Student: A phenylalanine sits on a strand in the binding site of this target, a minor capsid protein from Bacillaceae. What does a nanobody need to fit there?

The target sequence is: MIRSIPLSLLVHEVTYEEYLENERYGETYAQPVTIKKVRMEPVLSQQQRTSATVREQSMDRYILFFDMTHSEPKVQFKEKSKVTFNGQTYTVSKVSEVYAFSTIPHHIEVMLA

The starting nanobody, numbered sequentially rather than by an antibody scheme, is: EVQLVESGGGLVQPGGSLRLSCAASGFYIALNTAIGWVRRAPGKGEELVARLSLIFGDTSYADSVKGRFTISADISKNTAYLQMNSLRVEDTAVYYCAKGKSRFPDPDDDFEYWGQGTLVTVSS

This is the structural model for those sequences.
Amino acid sequence: MIRSIPLSLLVHEVTYEEYLENERYGETYAQPVTIKKVRMEPVLSQQQRTSATVREQSMDRYILFFDMTHSEPKVQFKEKSKVTFNGQTYTVSKVSEVYAFSTIPHHIEVMLA
Amino acid sequence: EVQLVESGGGLVQPGGSLRLSCAASGFYIALNTAIGWVRRAPGKGEELVARLSLIFGDTSYADSVKGRFTISADISKNTAYLQMNSLRVEDTAVYYCAKGKSRFPDPDDDFEYWGQGTLVTVSS
């Protein structure tokens, strides 16, 4: 039986600033939003699949897990937005919606760089 | 290199308990991880004993062990566990820890990495 991400694993809070496109004034960001009950997990380079591709990324890459049942407030994540965790700021590089057996996502995975 | 190392097997009398551990290295047991315990008894094929899919909060058990065995994981220790209570002679087998190929609780489980096994013997 597929359930939401266990609440006991959603122990983190982050600050999210949505990227705003603006042709005239350049890049700006929306007011910060504190997102609670999320999970931040580091990404290991040993999951490189194939050729000896040179490490191209920061060693501090993370995936932010946002659970559609428990995480709050609900946010529509946008590429190029900023996420701050423990005083470090990351950029949203990819947003993936993960579905189980519903037309509504089970959770969102946000790749941070 | 990916490794799964089982421990905690041994000789136990019927009705006893054992806790098997599965220490992972070369990867993290994380939300996207599924872990299973598979056993092989003499003269029988492989039986999926238990499977844990962390991100979906899902556990499943073979009918033969339901109510007696509990699978769990401790992410901080990078270790999965199988608590075996009320052991029976028919639980005698080599127990393998395995990492699922998929994070989903699929009954047609594929495993991509396997440990070398730990022997559990239940006898008087």

Tutor: We can compare each variant with the best design so far. The structures and the effects on binding are all computed, not measured.

Student: In the binder's CDR2, F56 rests against target I2 and H106 and makes a backbone-to-backbone hydrogen bond with target R3. Is F56→Y predicted to bind less well than the start?

Tutor: Yes, weaker binding is predicted, so F56 stays. No reliable pose emerges to show what the added hydroxyl does.

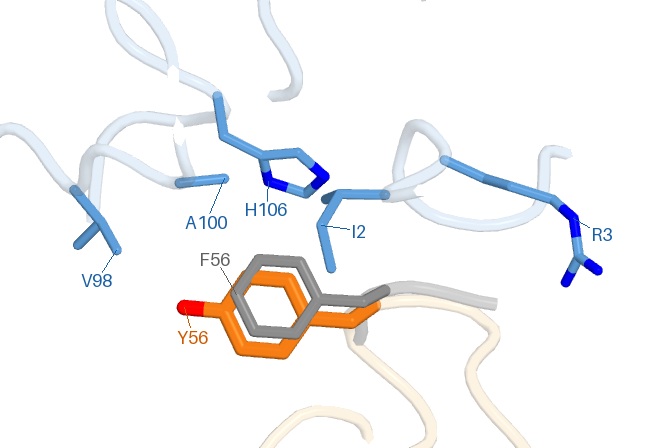
F56→Y, with the old side chain gray, the new one orange, and target residues including I2, R3 and H106 blue. Only one of the repeated predictions is pictured each time, with dashes for its possible hydrogen bonds; the text counts only contacts that most of the models share.

Student: N32, in CDR1, lies against that phenylalanine, target F65. Does N32→R outperform the start?

Tutor: Yes, it is predicted to, and it is carried forward. The arginine keeps the F65 contact and adds a salt bridge to target E109. Its length and positive charge probably let it serve both neighbours.

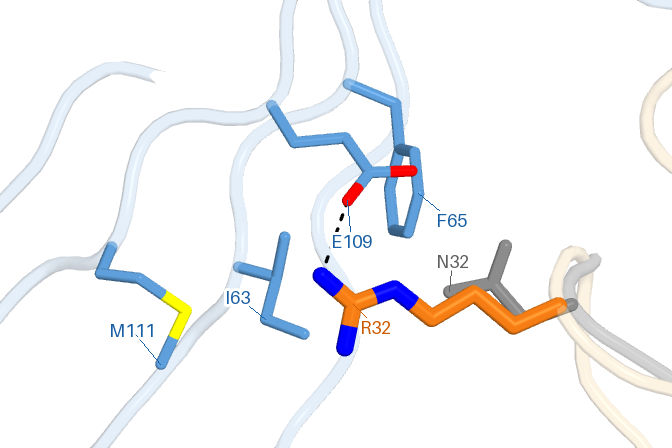
N32→R beside target I63, F65, E109 and M111.

Student: In CDR3, F104 contacts target V98. Would ordering F104→Y give me a better predicted binder than I have now?

Tutor: Yes, a better predicted binder, so Y104 joins R32. The tyrosine only grazes target V98 and Y99, and the contacts don't explain the gain.

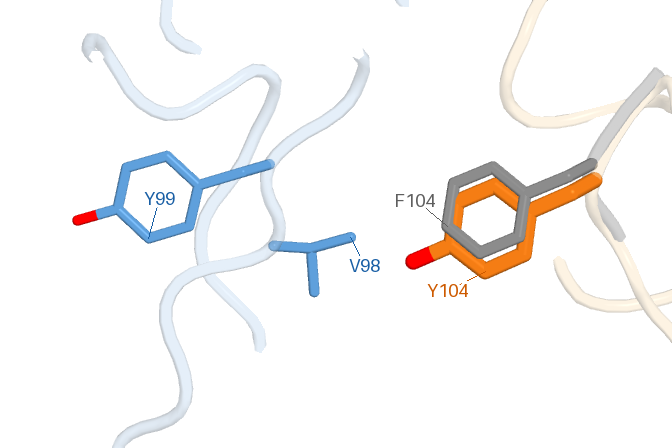
F104→Y near target V98 and Y99.

Student: D58, in CDR2, leans on target M1 and hydrogen-bonds to its backbone. Is weaker binding expected from D58→W?

Tutor: Yes, weaker binding is expected. Tryptophan touches target M1 and I2 but gives up the hydrogen bond, and here the extra packing apparently falls short of replacing it.

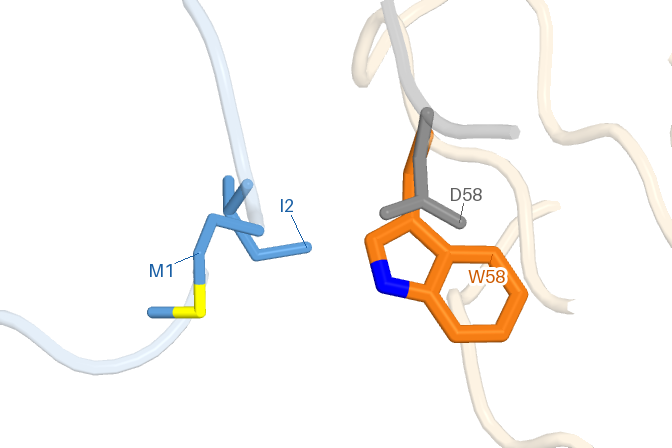
D58→W beside target M1 and I2.

Student: Back at F56, whose ring meets target I2 and H106, does F56→M beat the best design so far?

Tutor: No, it is predicted to do far worse, with no dependable pose. A flexible methionine may be a poor substitute for a flat aromatic ring.

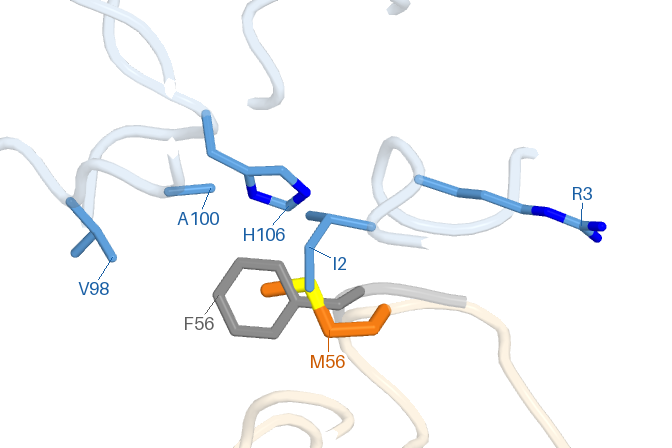
F56→M among target I2, R3, V98, A100 and H106.

Student: Y28 in CDR1 now has no lasting target contact, and G57 in CDR2 makes a backbone hydrogen bond to target R3. Would Y28→Q + G57→D be expected to give me a better binder?

Tutor: Yes, by prediction, and both are kept. Q28 makes no steady contact either. D57 retains the hydrogen bond, packs against target R3 and P6, and forms a salt bridge with R3. That charge pairing is a plausible reason, though the two mutations are not separated here.

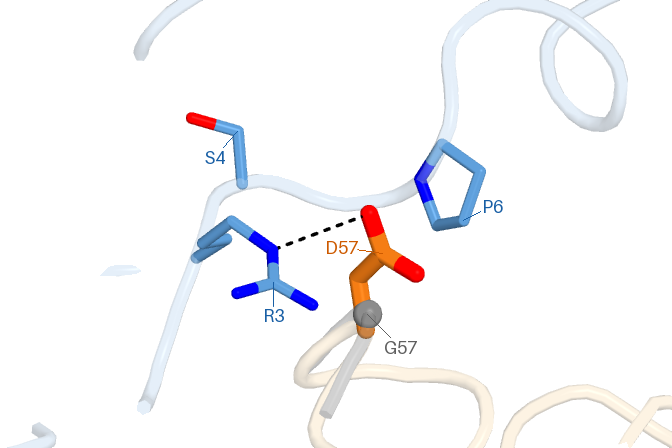
G57→D beside target R3, S4 and P6.

Student: On this background F56 still touches target I2, R3 and H106. Is F56→Y expected to weaken binding?

Tutor: No, this time better binding is expected, and Y56 is adopted. It keeps the same contacts, while binder Y104 replaces P105 against target I2. The same mutation ranks worse on the starting design, so its value seems to depend on the changes made since.

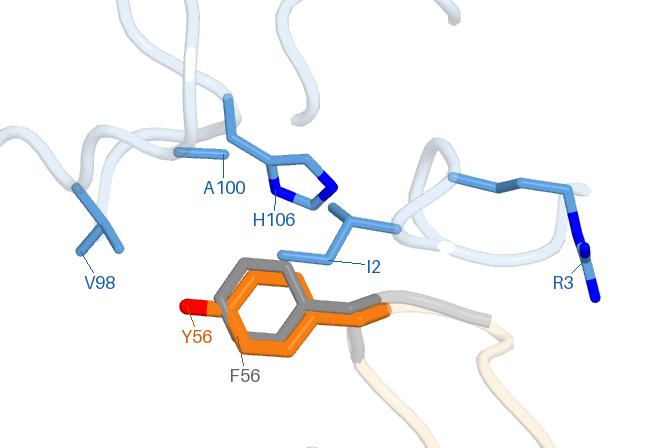
F56→Y among target I2, R3, V98, A100 and H106.

Student: F27 in CDR1 just brushes target L44, and R103 in CDR3 has a salt bridge to target E109. Does F27→M + R103→K outperform the best design so far?

Tutor: No, it underperforms in the prediction. Neither new residue holds a target contact, although binder Y56 picks up target H107. The shorter lysine's loss of the salt bridge may be responsible, but M27 could contribute.

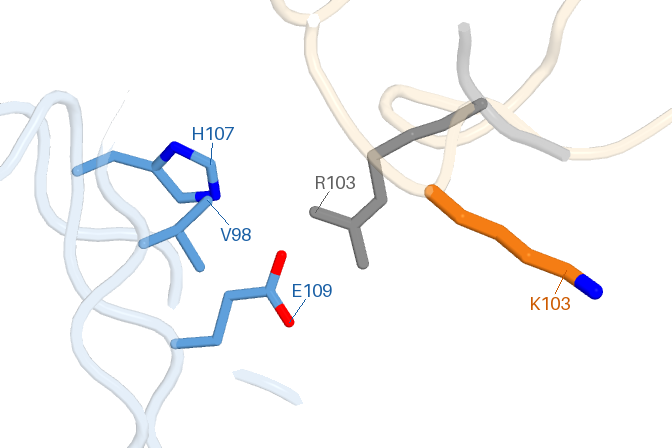
R103→K near target V98, H107 and E109.

Student: R32 spans target F65 and E109. Would ordering the reversal, R32→N, get me a better predicted binder?

Tutor: No, a far worse one is predicted. Asparagine hardly reaches either residue, which supports the idea that this position needs length and charge.

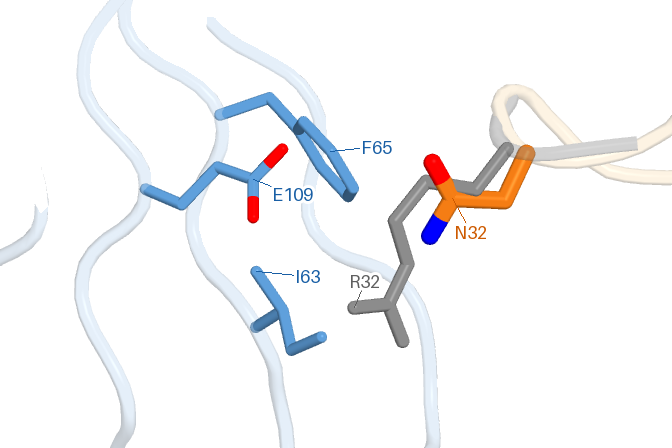
R32→N beside target I63, F65 and E109.

Student: D57 touches target P6 and pairs with target R3. Would D57→E be expected to bind less well?

Tutor: Yes, much weaker binding is expected. Glutamate keeps the packing and backbone hydrogen bond but loses the salt bridge, and binder Y104 leaves target I2. The extra methylene probably puts the charge out of position.

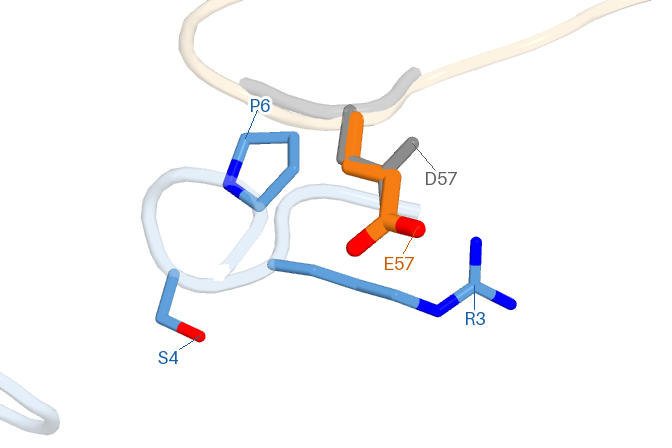
D57→E beside target R3, S4 and P6.

Student: Y104 sits against target I2. Does Y104→W do better than the best design so far?

Tutor: No, its computed binding is weaker. Tryptophan also sits against I2, so the contacts leave the difference unexplained.

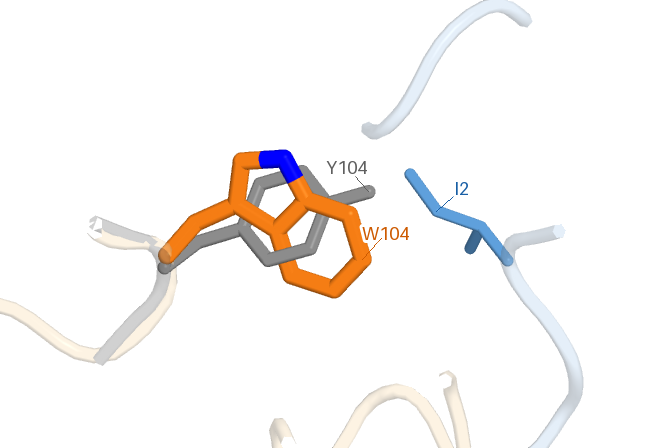
Y104→W next to target I2.

Student: Would swapping that same ring on target I2 for an acid, Y104→E, be expected to give me a better binder?

Tutor: No, a worse one, as modelled. E104 finds no stable partner, and binder R103 loses its salt bridge to target E109, although binder P105 gains target I2, A100 and F101. A charge likely suits the nonpolar I2 poorly, and the loop may shift in response.

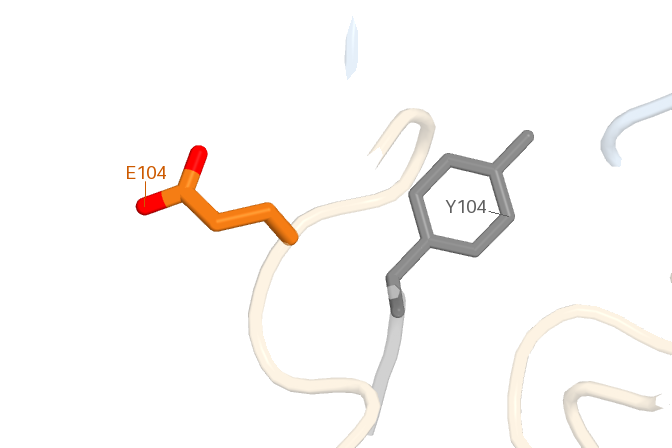
Y104→E, with the old binder laid onto the new pose and no target residue close enough to draw.

Student: I55, in CDR2, nestles among target I5, F65 and H107, while D58 holds target M1. Is weaker binding predicted for I55→Y + D58→Y?

Tutor: Yes, far weaker binding is predicted, and the binder cannot be placed with confidence. Tyrosine may be too bulky at 55, but either mutation could be to blame.

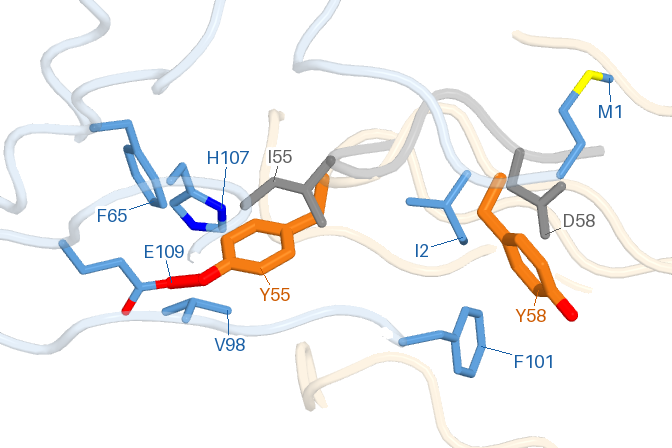
I55→Y + D58→Y, with target residues including M1, I2, F65 and H107.

Student: Does R32→M, replacing the arginine on target F65 and E109, outperform the best design so far?

Tutor: No, it is predicted to fall far behind, without a trustworthy pose. Methionine is long but uncharged, which suggests that length alone is not enough.

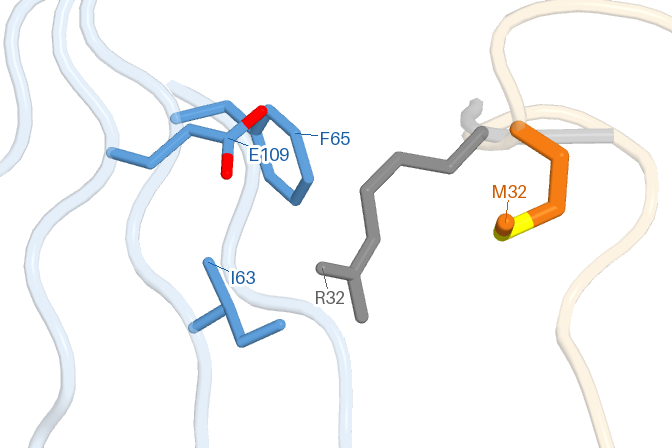
R32→M beside target I63, F65 and E109.

Student: D57 engages target R3 and P6, whereas P107 in CDR3 has no consistent contact. Would ordering D57→G + P107→D be expected to improve my binder?

Tutor: No, the prediction is a worse binder. G57 only skims target R3, S4 and P6, D107 holds nothing, and binder framework residue I75 loses target L9. The missing salt bridge to R3 is a likely cost, though D107's share is unknown.

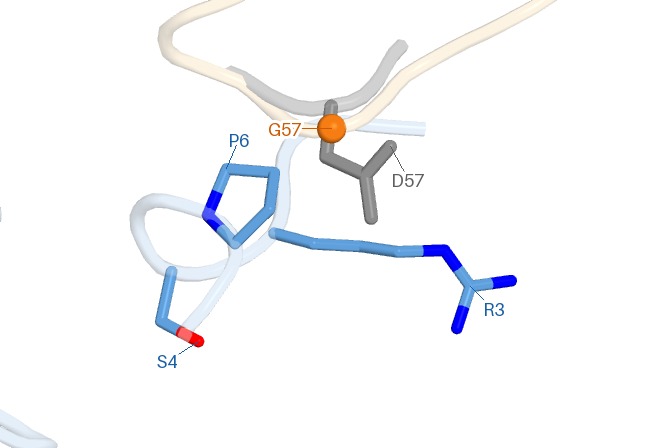
D57→G beside target R3, S4 and P6.

Student: D57→G + D58→A removes the acids facing target R3 and M1. Is weaker binding expected for this variant?

Tutor: Yes, that is the prediction. G57 keeps the backbone hydrogen bond to R3 without the salt bridge, A58 scarcely meets M1, and binder P105 replaces Y104 on target I2. The lost polar contacts probably matter, in proportions this pair cannot reveal.

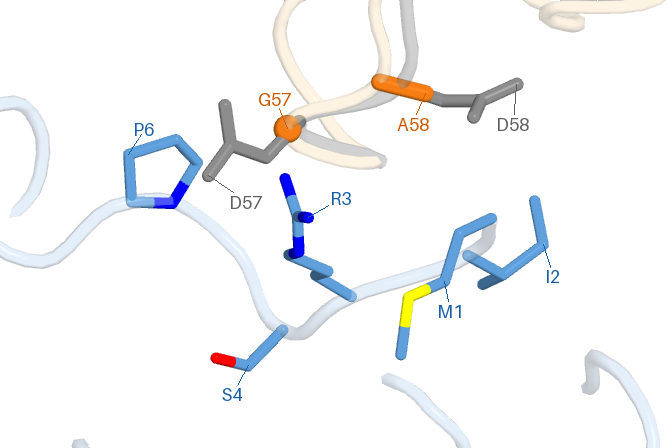
D57→G + D58→A along target M1, I2, R3, S4 and P6.

Student: Does I55→H, changing only the residue among target I5, F65 and H107, beat the best design so far?

Tutor: No, its modelled binding is far weaker. Histidine keeps only H107, while binder L31 loses target L9 and binder Y104 loses target I2. Binder R32 does gain target I63, and binder Y56 hydrogen-bonds to the backbone of target Y99. A polar ring seems ill suited to this largely hydrophobic patch.

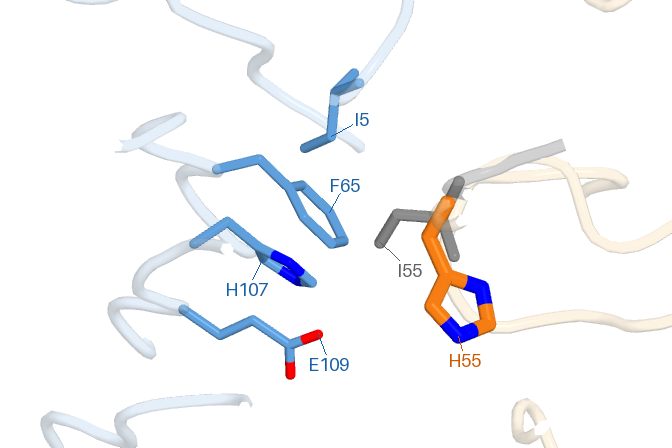
I55→H among target I5, F65, H107 and E109.

Student: A30, in CDR1, lightly touches target E41, and D58 bonds to target M1. Would ordering A30→S + D58→A give me a better predicted binder?

Tutor: No, it is predicted to be far worse. S30 and A58 only brush those partners. Binder R32 switches its salt bridge from target E109 to E41 and gains target I63, and binder P105 replaces Y104 on target I2. The diverted arginine and lost hydrogen bond may both hurt, but neither mutation is isolated.

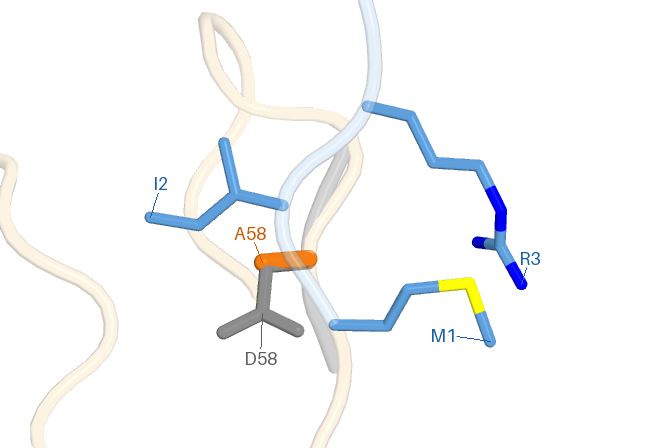
D58→A beside target M1, I2 and R3.

Student: With D58 still bonded to target M1, is D58→W predicted to bind less well on the present background?

Tutor: No, comparable binding is predicted, and D58 stays. Tryptophan again touches target M1 and I2, and binder P105 takes over I2 from Y104. Packing may roughly offset the lost hydrogen bond in this setting, unlike the earlier one.

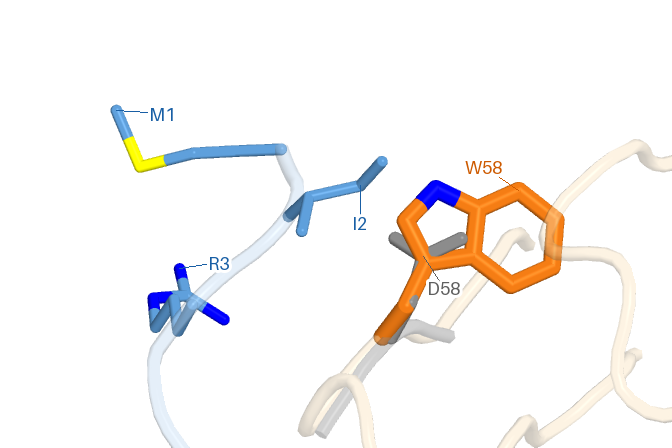
D58→W beside target M1, I2 and R3.

Student: Which design comes out best overall?

Tutor: The one carrying Y28→Q + N32→R + F56→Y + G57→D + F104→Y. Its predicted binding is far better than the start's, and its interface is modelled with confidence.

Its sequence is: EVQLVESGGGLVQPGGSLRLSCAASGFQIALRTAIGWVRRAPGKGEELVARLSLIYDDTSYADSVKGRFTISADISKNTAYLQMNSLRVEDTAVYYCAKGKSRYPDPDDDFEYWGQGTLVTVSS

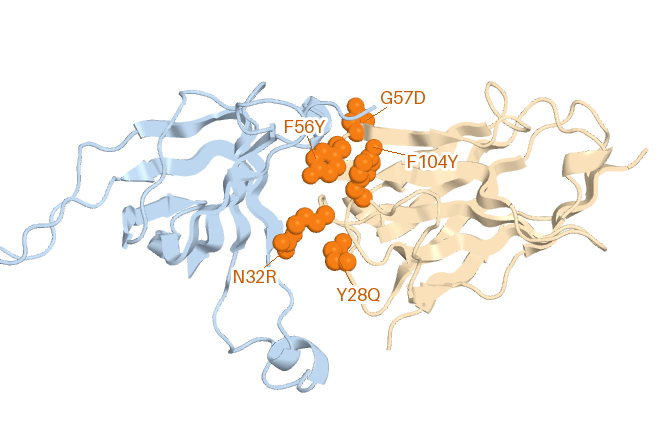
The whole final complex, with the target pale blue, the binder pale orange, and side chains that differ from the start as orange spheres.

Student: So what does this target want from a binder?

Tutor: The predictions favor hydrophobic packing around target F65, flanked by well-placed charges. Binder I55 and L31 both cover target I5 and F65, and binder I75 meets target L9, though L31 and I75 are never varied. Arginine at binder 32 pairs with target E109, as does arginine at 103, and aspartate at 57 pairs with target R3. Along the target's N terminus, tyrosines at binder 56 and 104 lie on I2, with Y56 favored only once the other mutations are present. Aspartate at 58 holds target M1, and tryptophan there at best ties.

They disfavor asparagine or methionine at binder 32, histidine at 55, methionine at 56, and tryptophan or glutamate at 104. Even glutamate for aspartate at 57 carries a large predicted cost, so a charge seems to need a suitable reach as well as a matching sign.